Mutations in a minibinder against an archaeal NifU domain protein

The starting design is a 77-residue minibinder that rests mainly by its first helix on an archaeal NIF system FeS cluster assembly NifU C-terminal domain-containing protein. All structures and binding outcomes here come from prediction, and none has been measured.

Target sequence: MDDDILEQYRREAAAAMEVEAQRRIAESSDLELDERLRNTSLYEIEDLVPALLARLGQVRAALDGHGGGIAVTSSEQKEDGLHLVLDLTGACLSCGAAPGTLQGVKDDLENDDEIAKISFCASLLDTFDDLGREFILAHGQVDFV

Starting design: QTIRIEHLDLKALFFLTPYLLAFKRMVARRIRDEEGEWIEVVLDNGMRVYLKISGLSEEDKEKVIRLIKKMATEFPQ

Predicted complex (target, then binder):
């Protein structure tokens, strides 16, 4: 498969949908709090979840829209930064879009200088149906632990 | 607004799904035109997404349909 053609279509779809995604994030979040959390070191924050959500891009609209969320199951500081193991929460974890959401969360969070690695609980695979597991294992670049 | 994905495969669909999930409601249906067979997805802000499925194997087409059916509010037929 030609990755350049795929990336072009992905960019066009993202651009067309980004305005609506940002509008929905603004409706569901406190933008001033998010800005403060983005500018606060993760090492100084007791409850990481709001700070991680503030660092998410468009994938946050998907989480907010379906009552989904994230949880931190472990946090370890290593020489290269934080290594976090996350879980997804919410009623729509079994929907077909959840596997792509994991990739979006990993990609957005690993852009942060303090986060070295995002992994997900292996038990999340048990919540996917066969199609969802196939999608994430075949196309995702996501680690399960 | 209208988005057309003419070179759909399962990988492209994988990356598109989080964007579709930003919308709480979507109505999907299969359509045919002179260029092939598509799934039309109408999102709750009026945006339309057309996913070309006539170039897919029957197995991949069924996977696309199953995925859209799980996300859509309505997917008749």
């Amino acid at each position: 498969m030609d990755d350049d053609i795929l990336e072009q279509y992905r960019r066009e779809a993202a651009a067309a949908m980004e305005v609506e995604a940002q509008r929905r994030i603004a409706e569901s979040s406190d933008l001033e709090l998010d800005e403060r959390l983005r500018n606060t070191s993760l090492y100084e924050i007791e409850d990481l979840v709001p700070a991680l959500l503030a660092r998410l891009g468009q994938v946050r609209a998907a989480l907010d829209g379906h009552g989904g969320g994230i949880a931190v199951t472990s946090s370890e500081q290593k020489e290269d930064g934080l290594h976090l193991v996350l879980d997804l929460t919410g009623a729509c974890l079994s929907c077909g879009a959840a596997p792509g959401t994991l990739q979006g969360v990993k990609d957005d969070l690993e852009n942060d200088d303090e986060i070295a690695k995002i992994s997900f609980c292996a038990s999340l695979l048990d919540t996917f149906d066969d199609l969802g597991r196939e999608f994430i294992l075949a196309h995702g670049q996501v680690d399960f632990v | 607004q209208t988005i057309r994905i003419e070179h759909l495969d399962l990988k492209a669909l994988f990356f598109l799904t989080p964007y579709l999930l930003a919308f709480k409601r979507m109505v999907a249906r299969r359509i045919r035109d002179e260029e092939g067979e598509w799934i039309e997805v109408v999102l709750d802000n009026g945006m339309r997404v057309y996913l070309k499925i006539s170039g897919l194997s029957e197995e991949d087409k069924e996977k696309v349909i199953r995925l859209i059916k799980k996300m859509a509010t309505e997917f008749p037929q």

Target residues are always labelled as such, and all others are the binder's. On helix 1, Phe14 sits among target Pro99, Gly100, Gln103, Phe135, Ile136, His139 and Gly140, while Lys11 forms a salt bridge with target Asp3. Tyr19 and the nearby loop residue Phe23 cover target Met17. Helix 2 adds salt bridges from Lys63 to target Glu134 and from Lys70 to target Asp129.

Mutant 1. I3L/L10S/F15W/L67F changes Ile3, which touches target Ala16 and Met17; Phe15, which lies against target Arg10; and Leu10 and Leu67, which both meet target Phe135. In this mutant, predicted binding is about as strong as in the starting design, which is retained. Leu3 shifts to target Glu12 and Ala13, Ser10 hydrogen-bonds to target His139, Trp15 adds target Leu6 and Gln103, and Phe67 adds target Leu131. Gains and losses may cancel.

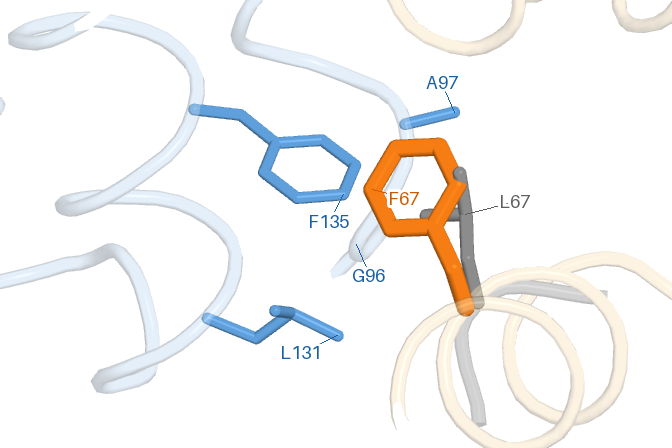
L67F beside target Gly96, Leu131 and Phe135, with the old side chain gray, the new one orange and target residues blue. Only one of the repeated predictions is pictured each time, with dashes for its possible hydrogen bonds; the text counts only contacts that most of the models share.

Mutant 2. L16R/L20I/L43F/D44L replaces three leucines that graze target Met17, along with Asp44, a loop residue paired with target Arg24. Benchmarked against the starting design, the mutant ranks far lower for predicted binding and is dropped. It cannot be placed reliably on the target. A new charge among hydrophobic residues or removal of the salt bridge could be responsible.

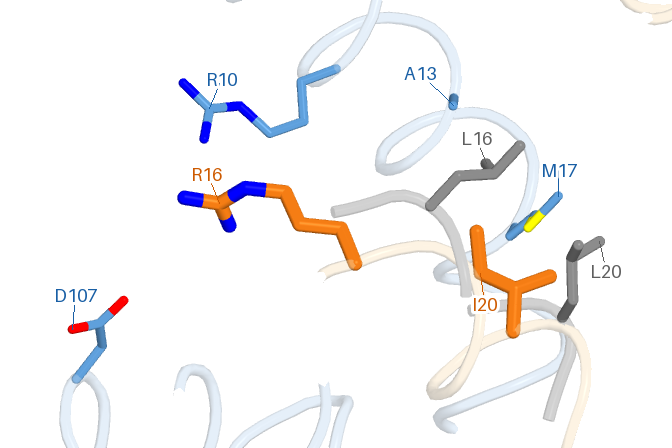
L16R and L20I, overlaid on the earlier design's pose, near target Arg10, Ala13, Met17 and Asp107.

Mutant 3. R4G removes a strand 1 side chain that has no lasting contact with the target. It yields a binder predicted to grip about as firmly as the starting design, which stays. Gly4 is also clear of the target, suggesting that this side chain contributes little to binding.

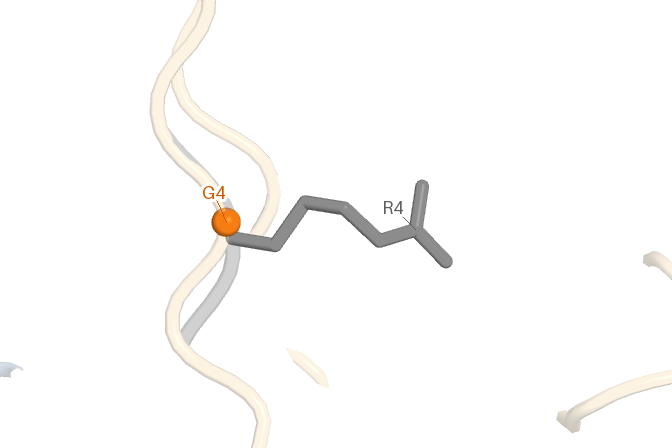
R4G, with no target residue near enough to draw.

Mutant 4. K52R exchanges one basic residue for another on strand 4, where Lys52 does not engage the target. Modelled binding is essentially as strong as in the starting design, and the mutation is not kept. Arg52 preserves the charge and remains outside the interface, which probably explains the result.

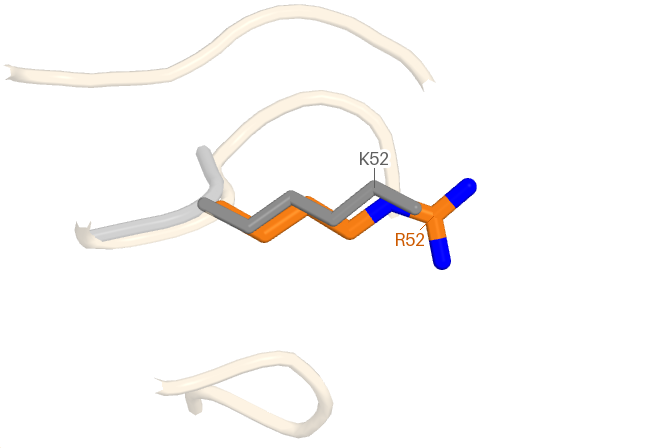
K52R, with no target residue within drawing range.

Mutant 5. I3V/L10G/L21V/D44R alters Ile3, next to target Ala16 and Met17; Leu10, on target Phe135; Leu21, against target Ala62, His66 and Ala97; and Asp44, the partner of target Arg24. The mutant ranks far below the starting design for predicted binding and is discarded. No dependable bound arrangement emerges. Arg44 might repel target Arg24 and Gly10 might loosen helix 1, but neither effect is isolated.

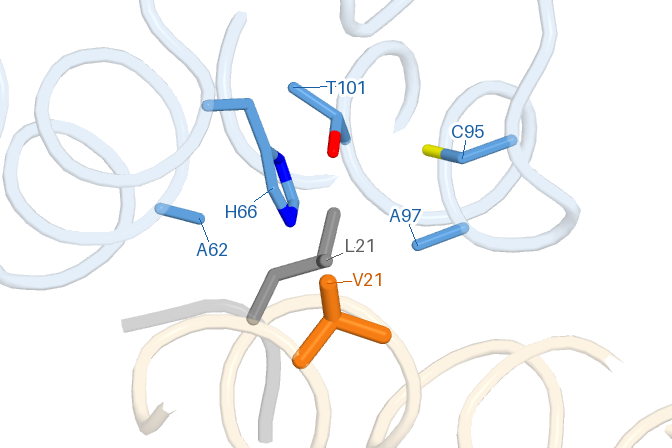
L21V with target Ala62, His66, Cys95, Ala97 and Thr101.

Mutant 6. L21A shortens Leu21, which lies late in helix 1 against target Ala62, His66 and Ala97. The resulting binder is predicted to grip more firmly than the starting design and becomes the best design so far. Ala21 keeps the contact with target Ala62 and a backbone hydrogen bond to target His66, but gives up the other packing. A small side chain may let the helix settle more comfortably at a crowded spot.

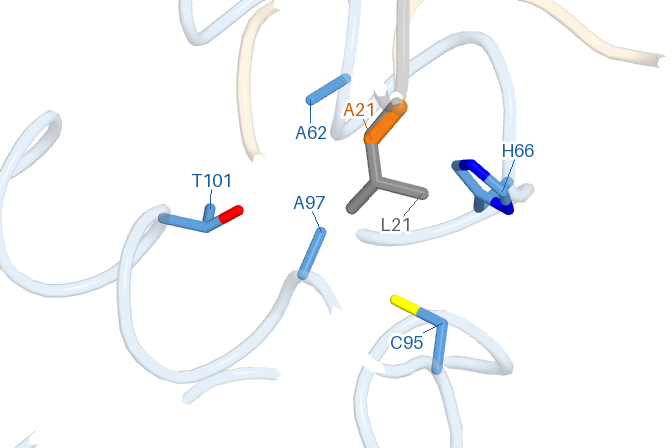
L21A with target Ala62, His66, Cys95, Ala97 and Thr101.

Mutant 7. A22I enlarges Ala22, which touches target Ala61 and makes a backbone hydrogen bond to target Arg24. In this mutant, predicted binding is far stronger than in the best design so far, and A22I is carried forward with L21A. Ile22 keeps both interactions and also reaches target Ala21, probably filling hydrophobic space between the two target alanines. Elsewhere, among other shifts, Leu13 gains contact with target Phe135.

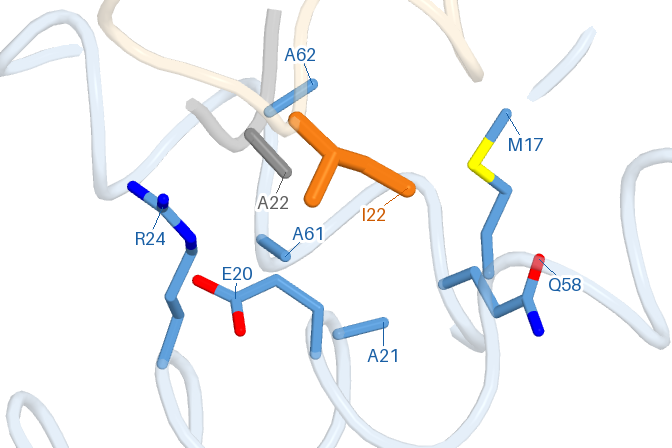
A22I among target Met17, Ala21, Arg24, Gln58 and Ala61.

Mutant 8. K24I replaces Lys24, a loop residue just past helix 1 that only brushes target Arg24. Set against the best design so far, the mutant ranks far lower for computed binding, so lysine stays. Ile24 makes no persistent target contact, and the contacts do not explain so large a loss. A branched hydrophobic residue may suit this loop poorly.

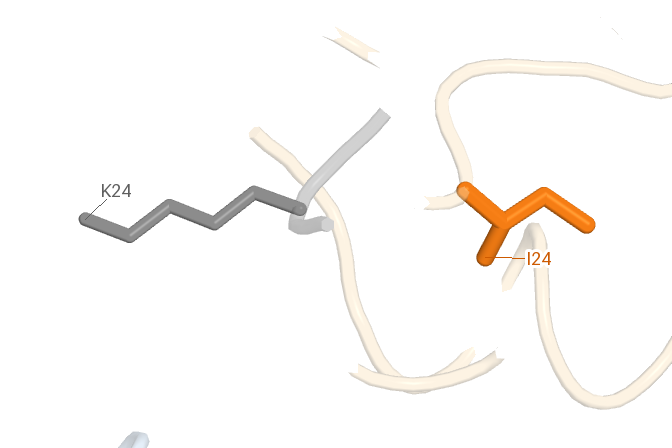
K24I, with the old binder overlaid on the new pose and no target residue near enough to draw.

Mutant 9. A21V adds two methyl groups to Ala21, which holds target His66 through a backbone hydrogen bond. It yields a binder expected to grip less firmly than the best design so far and is not kept. Val21 retains the bond and packs against target Ala62, His66 and Ala98. Alanine has now outperformed both leucine and valine, suggesting that small size matters more here than added contact.

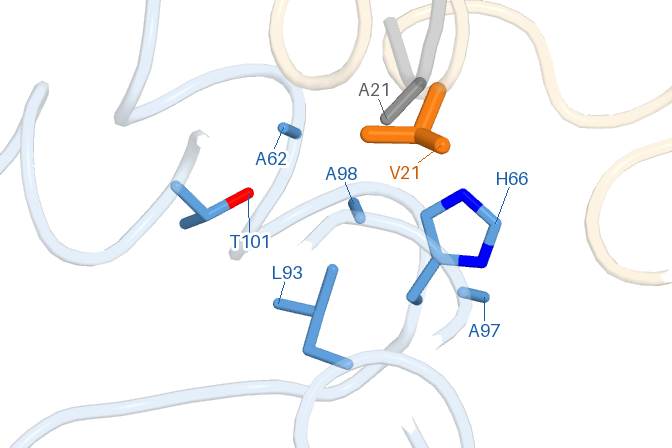
A21V beside target Ala62, His66, Ala97 and Ala98.

Mutant 10. I3M/H7V/D9I/R66Y changes Ile3, on target Ala16; Arg66, on target Leu131; and the loop residues His7 and Asp9, hydrogen-bonded to target Tyr9 and Met1 respectively. Predicted binding is far weaker than in the best design so far, and the set is dropped. Met3 and Tyr66 keep the old packing, and Tyr66 hydrogen-bonds to target Asp129. Val7, however, leaves the target, and Ile9 merely skims target Leu6. Loss of the loop's polar anchors is a plausible cause.

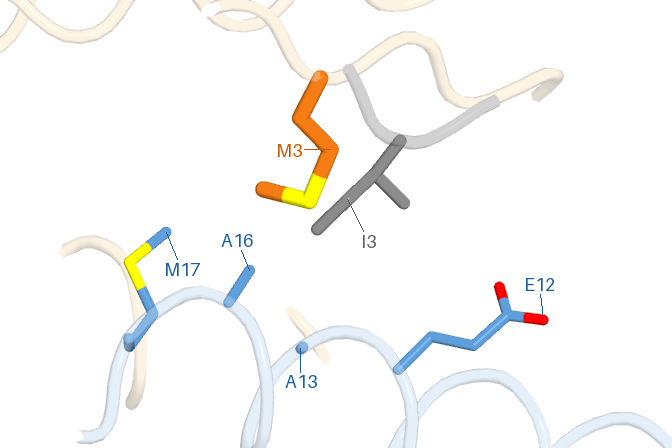
I3M near target Glu12, Ala13, Ala16 and Met17.

Mutant 11. F14I removes the ring of Phe14, which bridges target Pro99, Gly100 and Gln103 on one side and target Phe135, Ile136, His139 and Gly140 on the other. Compared with the best design so far, the mutant ranks far lower for predicted binding and is rejected. Ile14 reaches only target Phe135 and His139. The pocket appears to need a broad, flat side chain to span both walls.

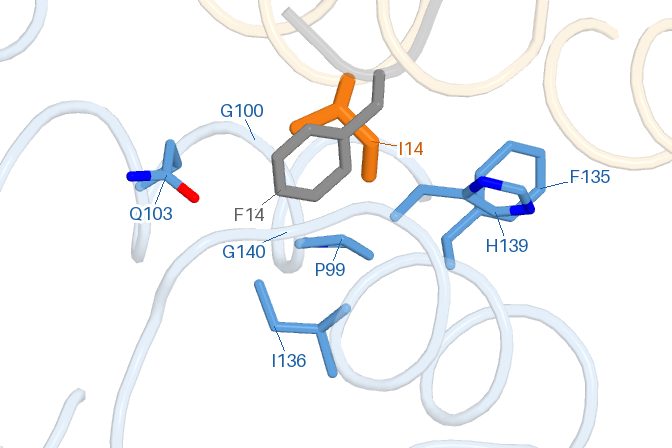
F14I among target Pro99, Gly100, Gln103, Phe135, Ile136 and His139.

Mutant 12. E6P/D9N/A12L/F15H alters Glu6 and Asp9, hydrogen-bonded to target Tyr9 and Met1 respectively; Ala12, which scarcely reaches target Met1 and Leu6; and Phe15, against target Leu6, Arg10 and Gln103. This binder is predicted to grip more firmly than the best design so far, and all four mutations are carried forward. Pro6 rests on target Tyr9, Asn9 on target Met1 and His15 on target Arg10, while Leu12 packs against target Met1, Leu6 and Tyr9. That hydrophobic packing may outweigh the lost hydrogen bonds, although no single mutation can be credited.

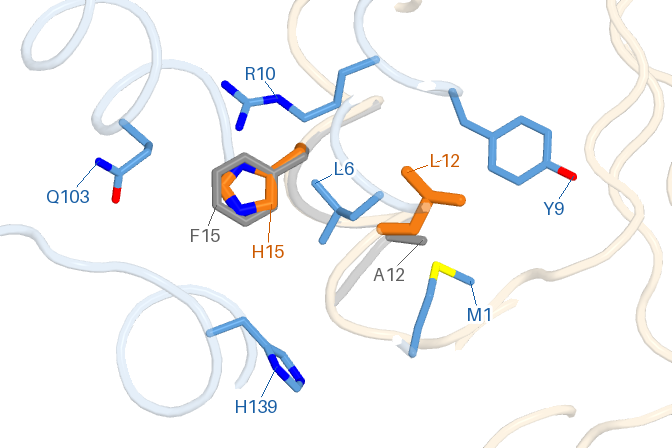
F15H and A12L with target Met1, Leu6, Tyr9, Arg10 and Gln103.

Mutant 13. I22Y puts an aromatic ring in place of Ile22, which contacts target Ala61 and has a backbone hydrogen bond to target Arg24. In this mutant, modelled binding is weaker than in the best design so far, so isoleucine remains. Tyr22 adds target Met17, Ala21, Gln58 and Ala62, and hydrogen-bonds to target Gln58. These richer contacts do not account for the decline; the ring may be too bulky, or its hydroxyl costly to bury.

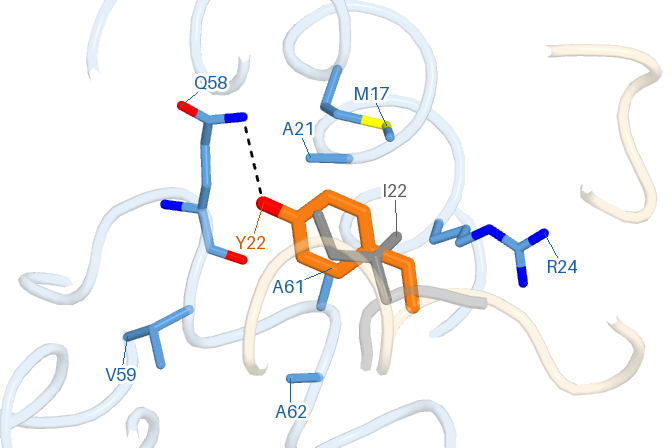
I22Y among target Met17, Ala21, Arg24, Gln58, Ala61 and Ala62.

Mutant 14. L10F enlarges Leu10, which lies at the start of helix 1 against target Phe135 and His139. Benchmarked against the best design so far, the mutant ranks far lower for predicted binding and is set aside. Phe10 touches the same residues, but Lys11 loses target His139 and Leu67 loses target Leu131. The ring may displace neighboring contacts without finding new partners.

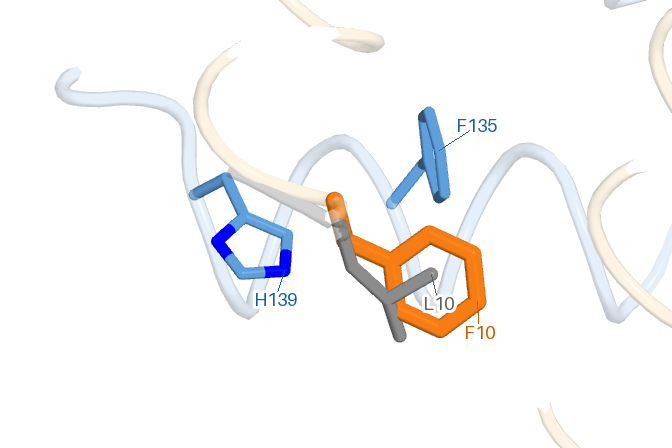
L10F beside target Phe135 and His139.

Mutant 15. T17F replaces Thr17 of helix 1, which lies against target Ala98 and Pro99 and hydrogen-bonds to the backbone of target Gly100. It yields a binder expected to hold less firmly than the best design so far and is not adopted. Phe17 trades those interactions for contact with target Phe135, and Phe14 loses target Gly100. A small hydroxyl-bearing side chain probably suits this stretch of target backbone better.

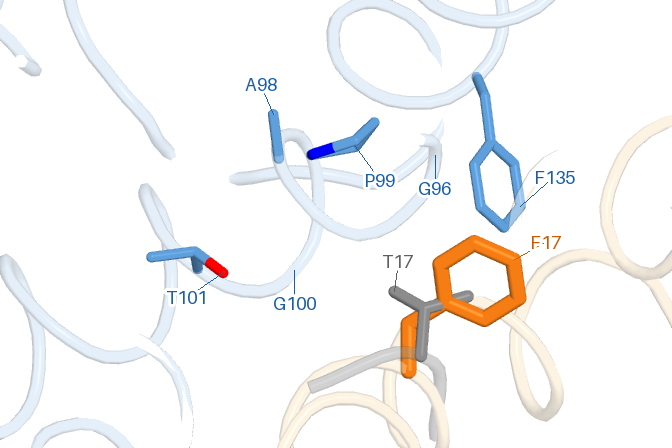
T17F near target Ala98, Pro99, Gly100 and Phe135.

Mutant 16. N9T/H15D/K24R/P76I changes Asn9, on target Met1; His15, on target Arg10; Lys24, on target Gly65; and Pro76, which has no regular target partner. Predicted binding is weaker than in the best design so far, which is retained. Asp15 still touches target Arg10, Arg24 adds a hydrogen bond to the backbone of target Gly65, and Ile76 stays unengaged. Thr9 only grazes target Leu6, and Lys11 loses its salt bridge to target Asp3. A looser hold on the target's N-terminus may be the cause, though the mutations cannot be separated.

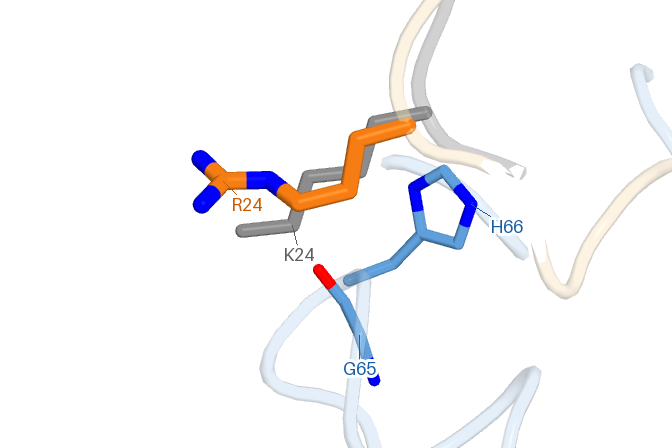
K24R beside target Gly65 and His66.

The best design overall is mutant 12, which carries E6P/D9N/A12L/F15H/L21A/A22I. It ranks far above the starting design for predicted binding, and its interface is modelled with confidence.

Final design: QTIRIPHLNLKLLFHLTPYLAIFKRMVARRIRDEEGEWIEVVLDNGMRVYLKISGLSEEDKEKVIRLIKKMATEFPQ

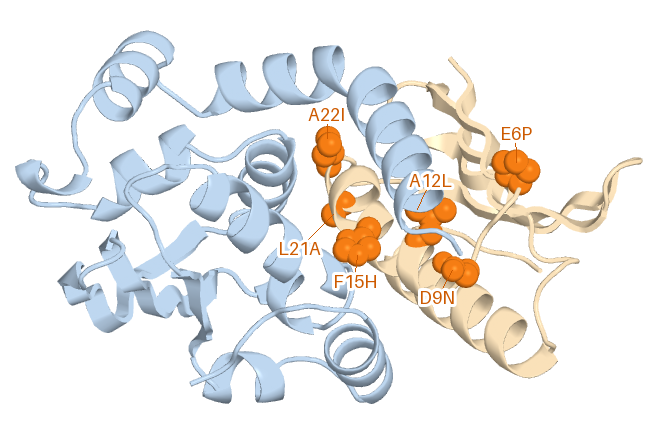
The final complex, with the target pale blue, the binder pale orange and side chains that differ from the start as orange spheres.

The predictions favor an interface carried by helix 1, with each side chain sized to its site. The clearest preferences are an aromatic ring at position 14 between target Pro99 and Phe135, a small hydrogen-bonding threonine at 17 beside target Gly100, alanine at 21 near target His66, and a medium-sized hydrophobic isoleucine at 22 against target Ala61. Pro6, Asn9, Leu12 and His15 are favored as a group along the target's N-terminal helix. Salt bridges from Lys11, Asp44, Lys63 and Lys70 persist, although none is tested alone. The predictions disfavor phenylalanine at 10 or 17, isoleucine at 14 or 24, leucine or valine at 21, and tyrosine at 22, even where the larger residue touches more of the target.